The target was 6-carboxy-5,6,7,8-tetrahydropterin synthase from Betaproteobacteria.

Target sequence: MTITRKLEFDAGHRIPDHRSQCRNLHGHRYVLEITLQGDLVETEGAPDRGMVMDFADVKSLANQYLVDLWDHAFLVFEGDTQVRGFLETLPGHKTVVIDRIPTVENLAAIAFNILAEVYDAHYGVNLRLHKVRLYETPNCWAEVVRD

Starting minibinder sequence: GEEEELKRLVKEFGEAMDELKEIVKDPDDYDKKAAKKQLKKIVKILEKMMKIYGLLEIFYDEEDKKGFMAMKIDSMLYQKGVDFNGAYELIKQL

In silico complex, binder last:
Amino acid sequence: MTITRKLEFDAGHRIPDHRSQCRNLHGHRYVLEITLQGDLVETEGAPDRGMVMDFADVKSLANQYLVDLWDHAFLVFEGDTQVRGFLETLPGHKTVVIDRIPTVENLAAIAFNILAEVYDAHYGVNLRLHKVRLYETPNCWAEVVRD
Amino acid sequence: GEEEELKRLVKEFGEAMDELKEIVKDPDDYDKKAAKKQLKKIVKILEKMMKIYGLLEIFYDEEDKKGFMAMKIDSMLYQKGVDFNGAYELIKQL
């Protein structure tokens, strides 16, 4: 059994020394697709058939631990010190400091690592994060698959 | 010095953003001409601040610089409770 959810957020980023074909220095409407995989609870004869698989929290957990933190933020590499200095002088600015250059590939990997831990803690072995796909534009995305 | 100039620019930026917030508080019904005038003022303030930080030379071109500033403006409006998302389109018309 698989479950896929789509979430959207707006964020800006800067990729130092990047010659952008996608104009990555202004905001993007990111689309995050998350796919979880689990073993179905058998209908008869299974000792856990009365256990309720609660999928209602899949989207809310992704919002709480990732999407709401990145939404309307500037995602900045920790080593981009001039940009960080400028951003720190602006009142009311939302900045998320990333320990890697915030390419869509790195953002997808960070999202996978955060959400895998969140879903493992919430669902245990019953439903586990299988895949993250992060679209920077409709034609530009990165994907991380478990194993 | 640059430190004193930066403190003045930060204050001017905050005041100018508060004025923009009032102009675009209803994103579906606002004075577009007044918003463009205010955005022109804000862009000039941001460019002066970015110059002090040595950021003007890091942009690939003028469209990247405009995009960076527009995203900053729309993000700050959002943090002030206004979901405008119109800054880039208006800045392009300046």
């Amino acid at each position: 059994m698989t479950i896929t959810r789509k979430l959207e957020f707006d964020a800006g980023h800067r990729i130092p020394d990047h010659r952008s074909q996608c104009r990555n220095l202004h905001g993007h409407r990111y689309v995050l697709e998350i796919t979880l995989q689990g073993d179905l609870v058998e209908t008869e004869g299974a000792p856990d058939r009365g256990m309720v698989m609660d999928f209602a929290d899949v989207k809310s957990l992704a919002n709480q631990y990732l999407v709401d933190l990145w939404d309307h933020a500037f995602l900045v590499f920790e080593g981009d010190t001039q940009v960080r200095g400028f951003l720190e002088t602006l009142p009311g600015h939302k900045t998320v400091v990333i320990d890697r250059i915030p390419t869509v590939e790195n953002l997808a990997a960070i999202a996978f690592n955060i959400l895998a831990e969140v879903y493992d803690a919430h669902y245990g072995v019953n439903l586990r994060l299988h895949k993250v796909r992060l679209y920077e534009t409709p034609n530009c995305w990165a994907e991380v698959v478990r194993d | 010095g640059e430190e004193e100039e930066l403190k003045r620019l930060v204050k001017e930026f905050g005041e100018a953003m508060d004025e923009l917030k009032e102009i675009v508080k209803d994103p579906d019904d606002y004075d577009k001409k007044a918003a463009k005038k205010q955005l022109k003022k804000i862009v000039k303030i941001l460019e002066k601040m970015m110059k002090i930080y040595g950021l003007l030379e890091i942009f690939y071109d003028e469209e990247d610089k405009k995009g960076f500033m527009a995203m900053k403006i729309d993000s700050m409006l959002y943090q002030k409770g206004v979901d405008f998302n119109g800054a880039y389109e208006l800045i392009k018309q300046l």

All structures and effects on binding were computed with a model, and none was measured.

The first mutant put methionine in place of Phe68, in the binder's third helix. The starting design could not be placed reliably on the target, so none of its residues had contacts that could be assigned. The replacement was predicted to diminish binding. The mutant's placement was also uncertain, leaving no contacts to explain the result, although a flexible methionine may have been a poor substitute for a broad, rigid ring.

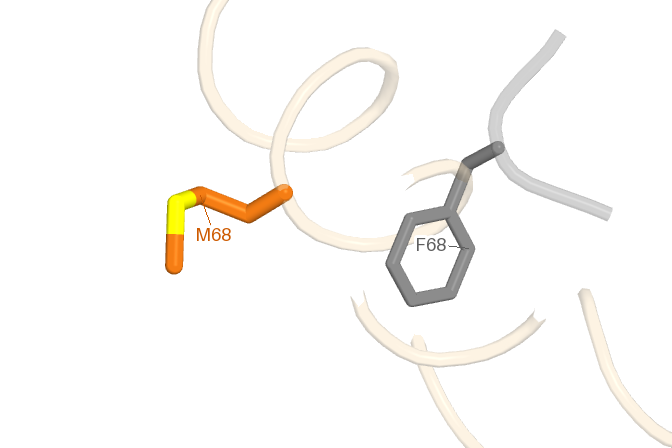
Methionine in place of Phe68, with the old binder laid onto the new pose, the old side chain gray and the new one orange; target residues, blue in other close-ups, are too distant to be drawn. Throughout, dashed lines are the polar contacts of just the one model drawn; some don't hold up in repeat predictions, and the text doesn't count them.

Further along the same helix, the starting design received phenylalanine in place of Tyr78, whose partners were likewise unknown. Computed binding stayed about level. The new ring rested against the target's His72, and the result suggested that the tyrosine hydroxyl had contributed little. The replacement was not carried forward.

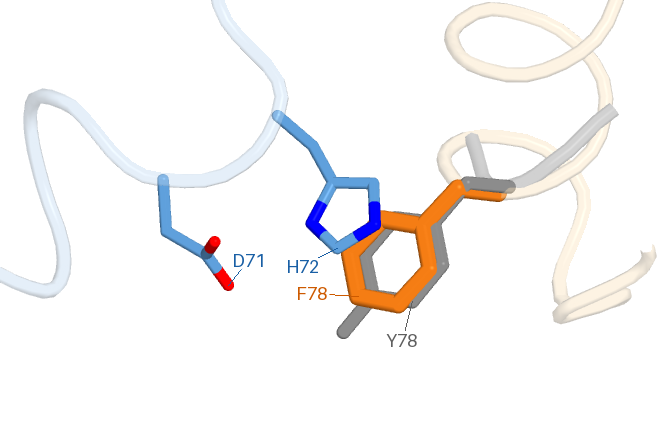
Phenylalanine in place of Tyr78, shown with target residues Asp71 and His72.

Next came glutamate in place of Asp61, a binder residue with no assignable contacts in the loop before the third helix. This was predicted to be tolerated, with no clear gain. Glutamate kept the negative charge and reached one carbon further, but found no consistent partner on the target, which probably explained the indifference. Asp61 stayed.

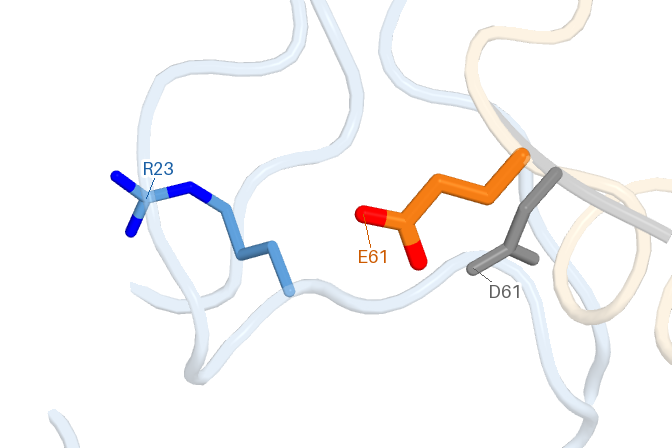
Glutamate in place of Asp61, shown with target residue Arg23.

Tyrosine in place of Gly67 added a large ring to the binder's third helix, where there had been neither a side chain nor a known contact. Computed binding went down relative to the starting design. No dependable arrangement of the two proteins emerged, so the cause was unclear; the position may simply have lacked room for so much bulk.

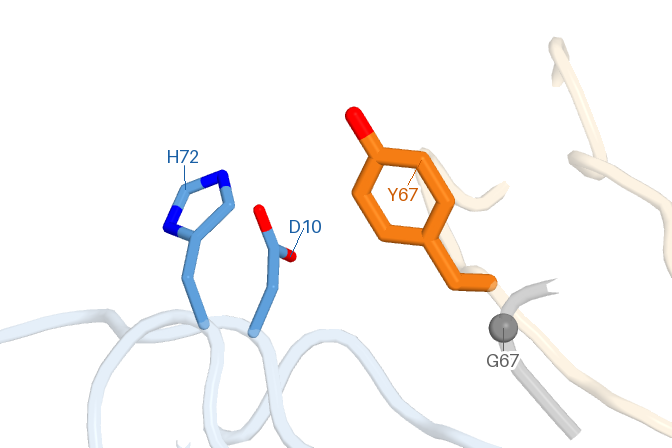
Tyrosine in place of Gly67, with the old binder laid onto the new pose and target residues Asp10 and His72 drawn.

Another mutant of the starting design carried serine in place of Phe68, the third-helix ring whose contacts were still undefined. The replacement was predicted to be damaging, and the binder's position on the target remained unresolved. Since both a small polar side chain and the hydrophobic methionine had fallen short, this site seemed to need the size or shape of phenylalanine.

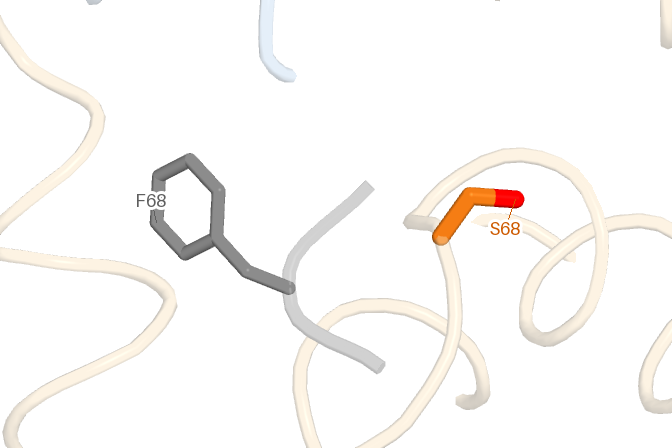
Serine in place of Phe68, with the old binder laid onto the new pose and no target residue near enough to be drawn.

Isoleucine in place of Tyr78 exchanged a ring with no established partner for a branched aliphatic side chain. It was predicted to diminish binding compared with the starting design. The modelled complex was too uncertain to supply contacts, but the contrast with phenylalanine suggested that a flat aromatic face mattered more here than hydrophobicity alone.

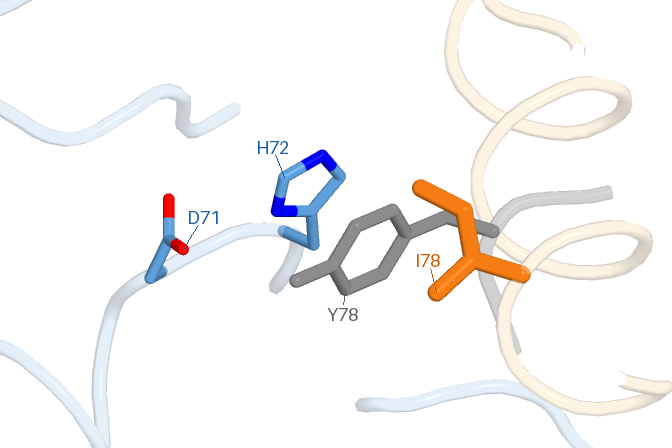
Isoleucine in place of Tyr78, shown with target residues Asp71 and His72.

The same binder position, still without known contacts in the starting design, was then given tryptophan in place of Tyr78. Computed binding hardly moved, and the mutant had no trustworthy placement. Taken together, the variants implied that aromatic rings of different sizes were roughly interchangeable at this site. The starting sequence remained the best design so far.

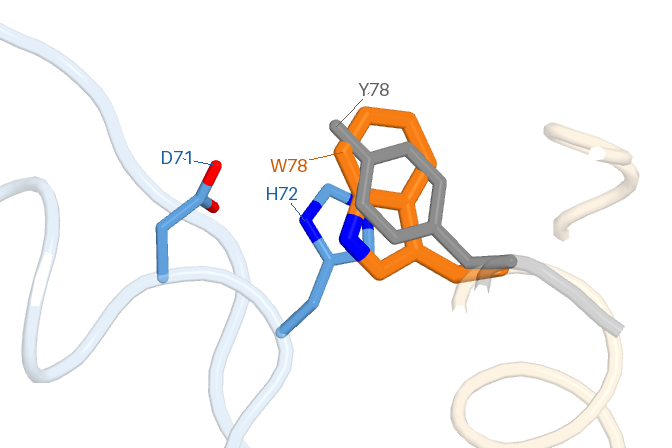
Tryptophan in place of Tyr78, shown with target residues Asp71 and His72.

Glutamine in place of Met76, another third-helix residue with undetermined partners, introduced a polar amide at a similar side-chain length. Computed binding went down. Again the binder's location was too doubtful for contacts to be read. One plausible inference was that the position favored a nonpolar group, because an amide is costly to bury unless it finds hydrogen bonds.

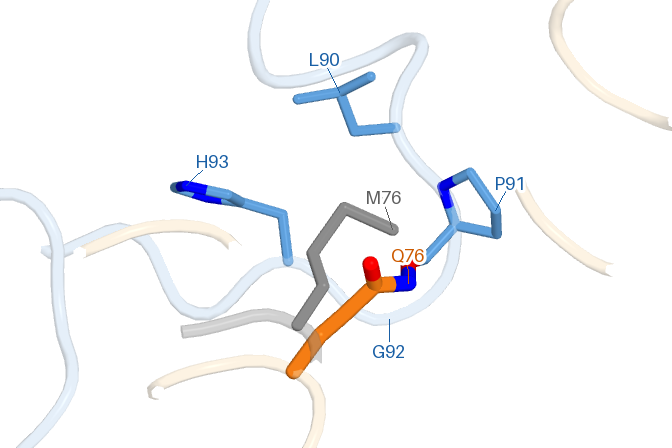
Glutamine in place of Met76, shown with target residues Leu90, Pro91, Gly92 and His93.

In the binder's second helix, phenylalanine in place of Tyr53 removed the hydroxyl from a ring that had no assignable contacts. This replacement was predicted to boost binding. The binder now took up a defined position, with Phe53 lying against Gly85, Phe86 and Thr89 on a target helix and its backbone hydrogen bonding to the target's Gln82. A glycine leaves a shallow hollow on a helix, where a ring can sit close. The hydroxyl may have crowded that spot or been shielded from water without a partner. This mutant became the best design so far.

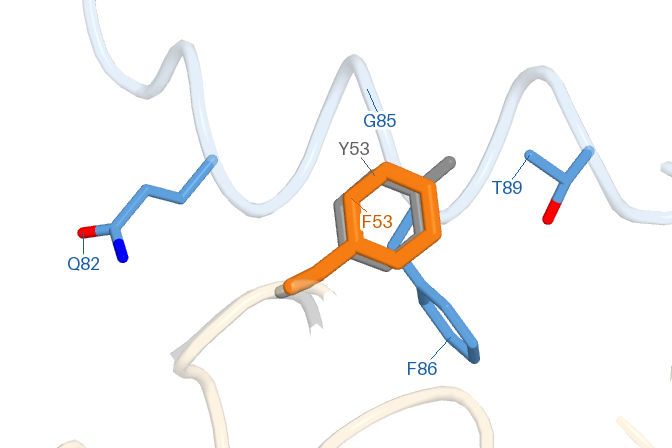
Phenylalanine in place of Tyr53, shown with target residues Gln82, Gly85, Phe86 and Thr89.

With Phe53 retained, the next mutant had methionine in place of Leu46, a second-helix residue that touched the target's Phe86. The change was predicted to be tolerated but offered no clear advantage. Methionine met the same ring, suggesting that either medium-sized hydrophobic side chain could cover this patch. Leucine was kept.

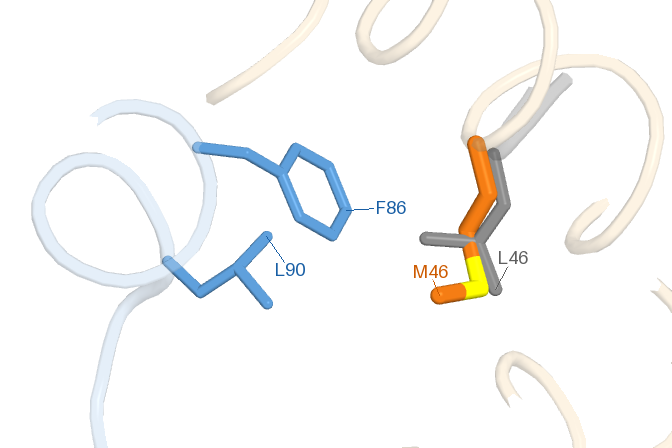
Methionine in place of Leu46, shown with target residues Phe86 and Leu90.

Tyrosine in place of Glu89 altered the binder's fourth helix, at a site that made no lasting contact with the target. Against the best design so far, it was predicted to be damaging. The complex lost its well-defined arrangement, which direct contacts did not explain. Trading a charge for a large ring might have disturbed the binder's own helices, and the replacement was dropped.

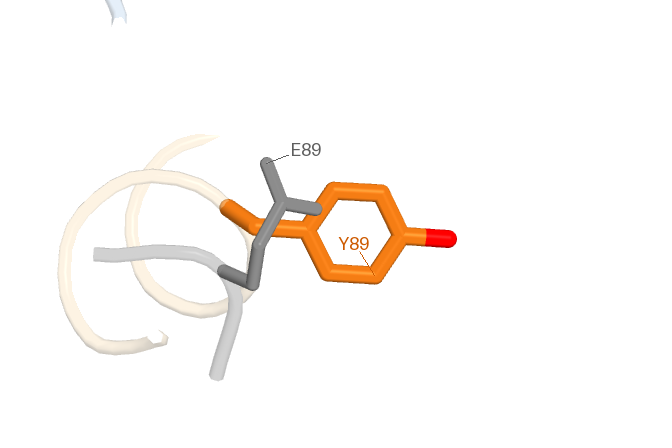
Tyrosine in place of Glu89, with no target residue close enough to be drawn.

Alanine in place of Phe53 cut back to a methyl group the binder residue that touched the target's Gly85, Phe86 and Thr89 and bonded to Gln82. Computed binding went down. Alanine reached only Phe86, the backbone hydrogen bond disappeared, and the binder's Leu46 also lost touch with Phe86. The ring therefore appeared to help seat the second helix as well as make contacts of its own. Phe53 was retained.

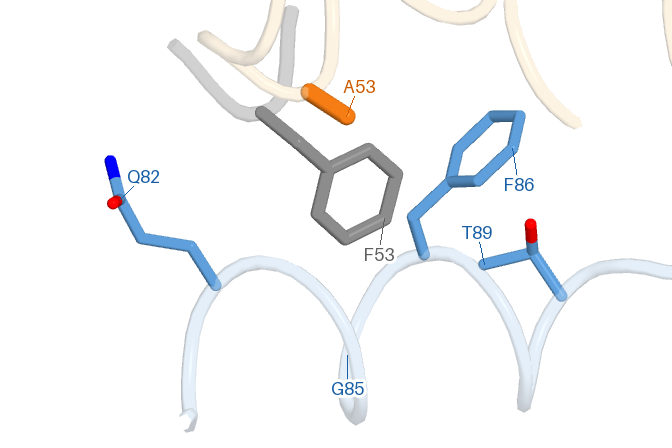
Alanine in place of Phe53, shown with target residues Gln82, Gly85, Phe86 and Thr89.

The following mutant carried isoleucine in place of Met76, which in the best design so far leaned on Leu90 and Pro91 in a target loop. It was predicted to be advantageous. Isoleucine kept the contact with Leu90 and exchanged Pro91 for Gly92 and His93, while Val10 in the binder's first helix gained a contact with the target's Thr89. A compact, less flexible hydrophobic side chain probably fitted the loop more snugly, a reading consistent with the earlier setback from polar glutamine. Ile76 was carried forward alongside Phe53.

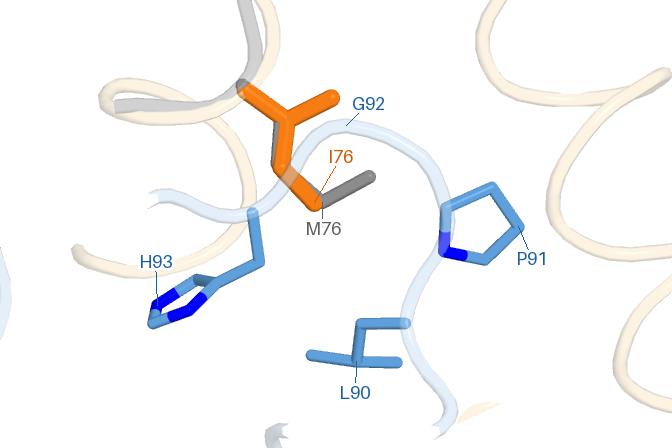
Isoleucine in place of Met76, shown with target residues Leu90, Pro91, Gly92 and His93.

At the neighboring binder position came asparagine in place of Ser75, which had formed a hydrogen bond to the backbone of the target's His72. Computed binding went up sharply. Asparagine lay against the target's His93 and hydrogen bonded both to that residue and to the backbone of Lys94. Its amide reaches further than a serine hydroxyl and has separate donor and acceptor groups, which likely let it bridge the two. Elsewhere, the binder's Tyr88 came into contact with the target's His26, while binder residues Phe68 and Ile76 parted from target residues Leu25 and Leu90, respectively. Some of the gain may thus have come from the binder settling differently. This mutant became the best design so far.

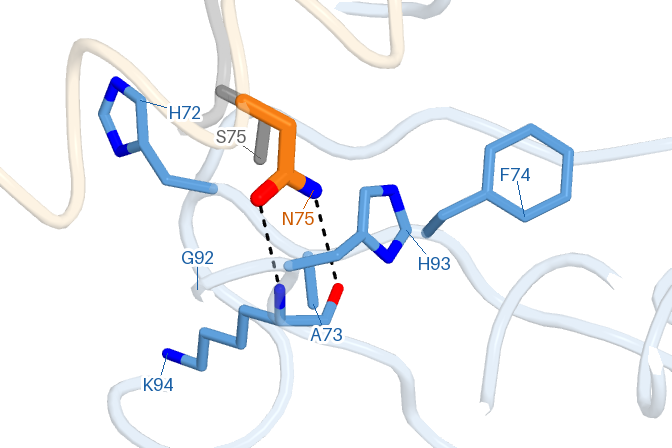
Asparagine in place of Ser75, shown with target residues His72, Ala73, Phe74, Gly92, His93 and Lys94.

Glutamate in place of Tyr60 put a charge in the binder loop before the third helix, where the tyrosine had only grazed the target's Gln21. Predicted binding was essentially unchanged. Glutamate formed no persistent contact, suggesting that this position lay at the margin of the interface, and the replacement was not adopted.

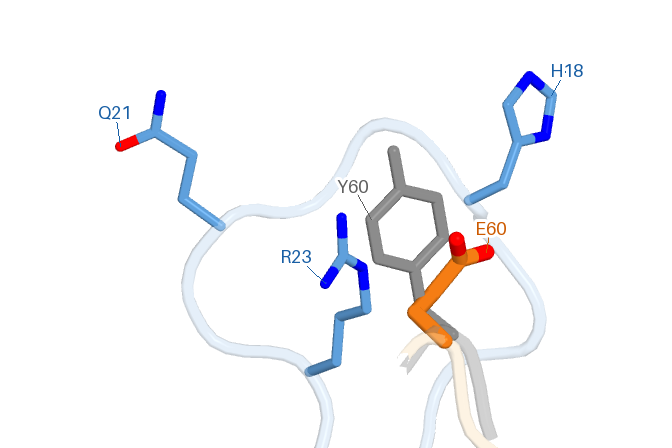
Glutamate in place of Tyr60, shown with target residues His18, Gln21 and Arg23.

The best design overall combined phenylalanine in place of Tyr53, asparagine in place of Ser75 and isoleucine in place of Met76. It was predicted to bind far better than the starting design, and its interface was modelled with confidence.

Final sequence: GEEEELKRLVKEFGEAMDELKEIVKDPDDYDKKAAKKQLKKIVKILEKMMKIFGLLEIFYDEEDKKGFMAMKIDNILYQKGVDFNGAYELIKQL

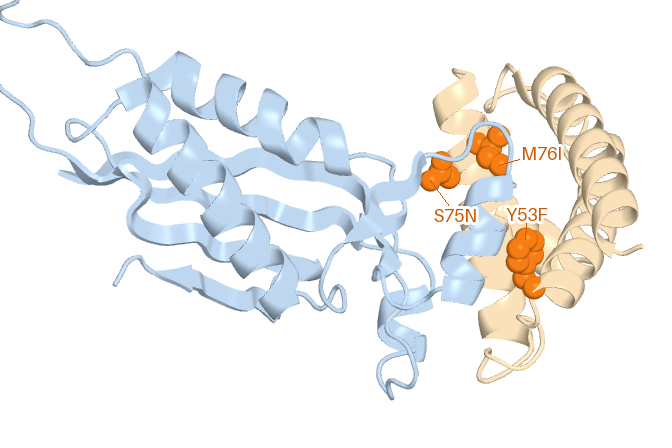
The whole final complex, with the target pale blue, the binder pale orange and the side chains that differ from the start as orange spheres.

The predictions favored a binder that covered the target helix around Phe86 with nonpolar side chains. Binder residues Leu46, Met49, Met50, Phe53, Leu55 and Phe68 all met that ring in the final model. Phenylalanine was the preferred residue of those tried at positions 53 and 68, whereas position 46 accepted leucine or methionine. Along the target's adjoining stretch from Leu90 to Lys94, the predictions favored a branched hydrophobic residue at binder position 76 and, most strongly, a hydrogen-bonding asparagine at 75. An aromatic ring was preferred at binder position 78, opposite the target's His72. Other binder residues, including Met71, Lys72 and Gln79, also made contacts but were not varied.

The choices to avoid, by the same predictions, were tyrosine or alanine at binder position 53, methionine or serine at 68, glutamine at 76, isoleucine at 78, and a bulky tyrosine at 67 or 89. Glutamate at loop positions 60 and 61 made little difference to computed binding.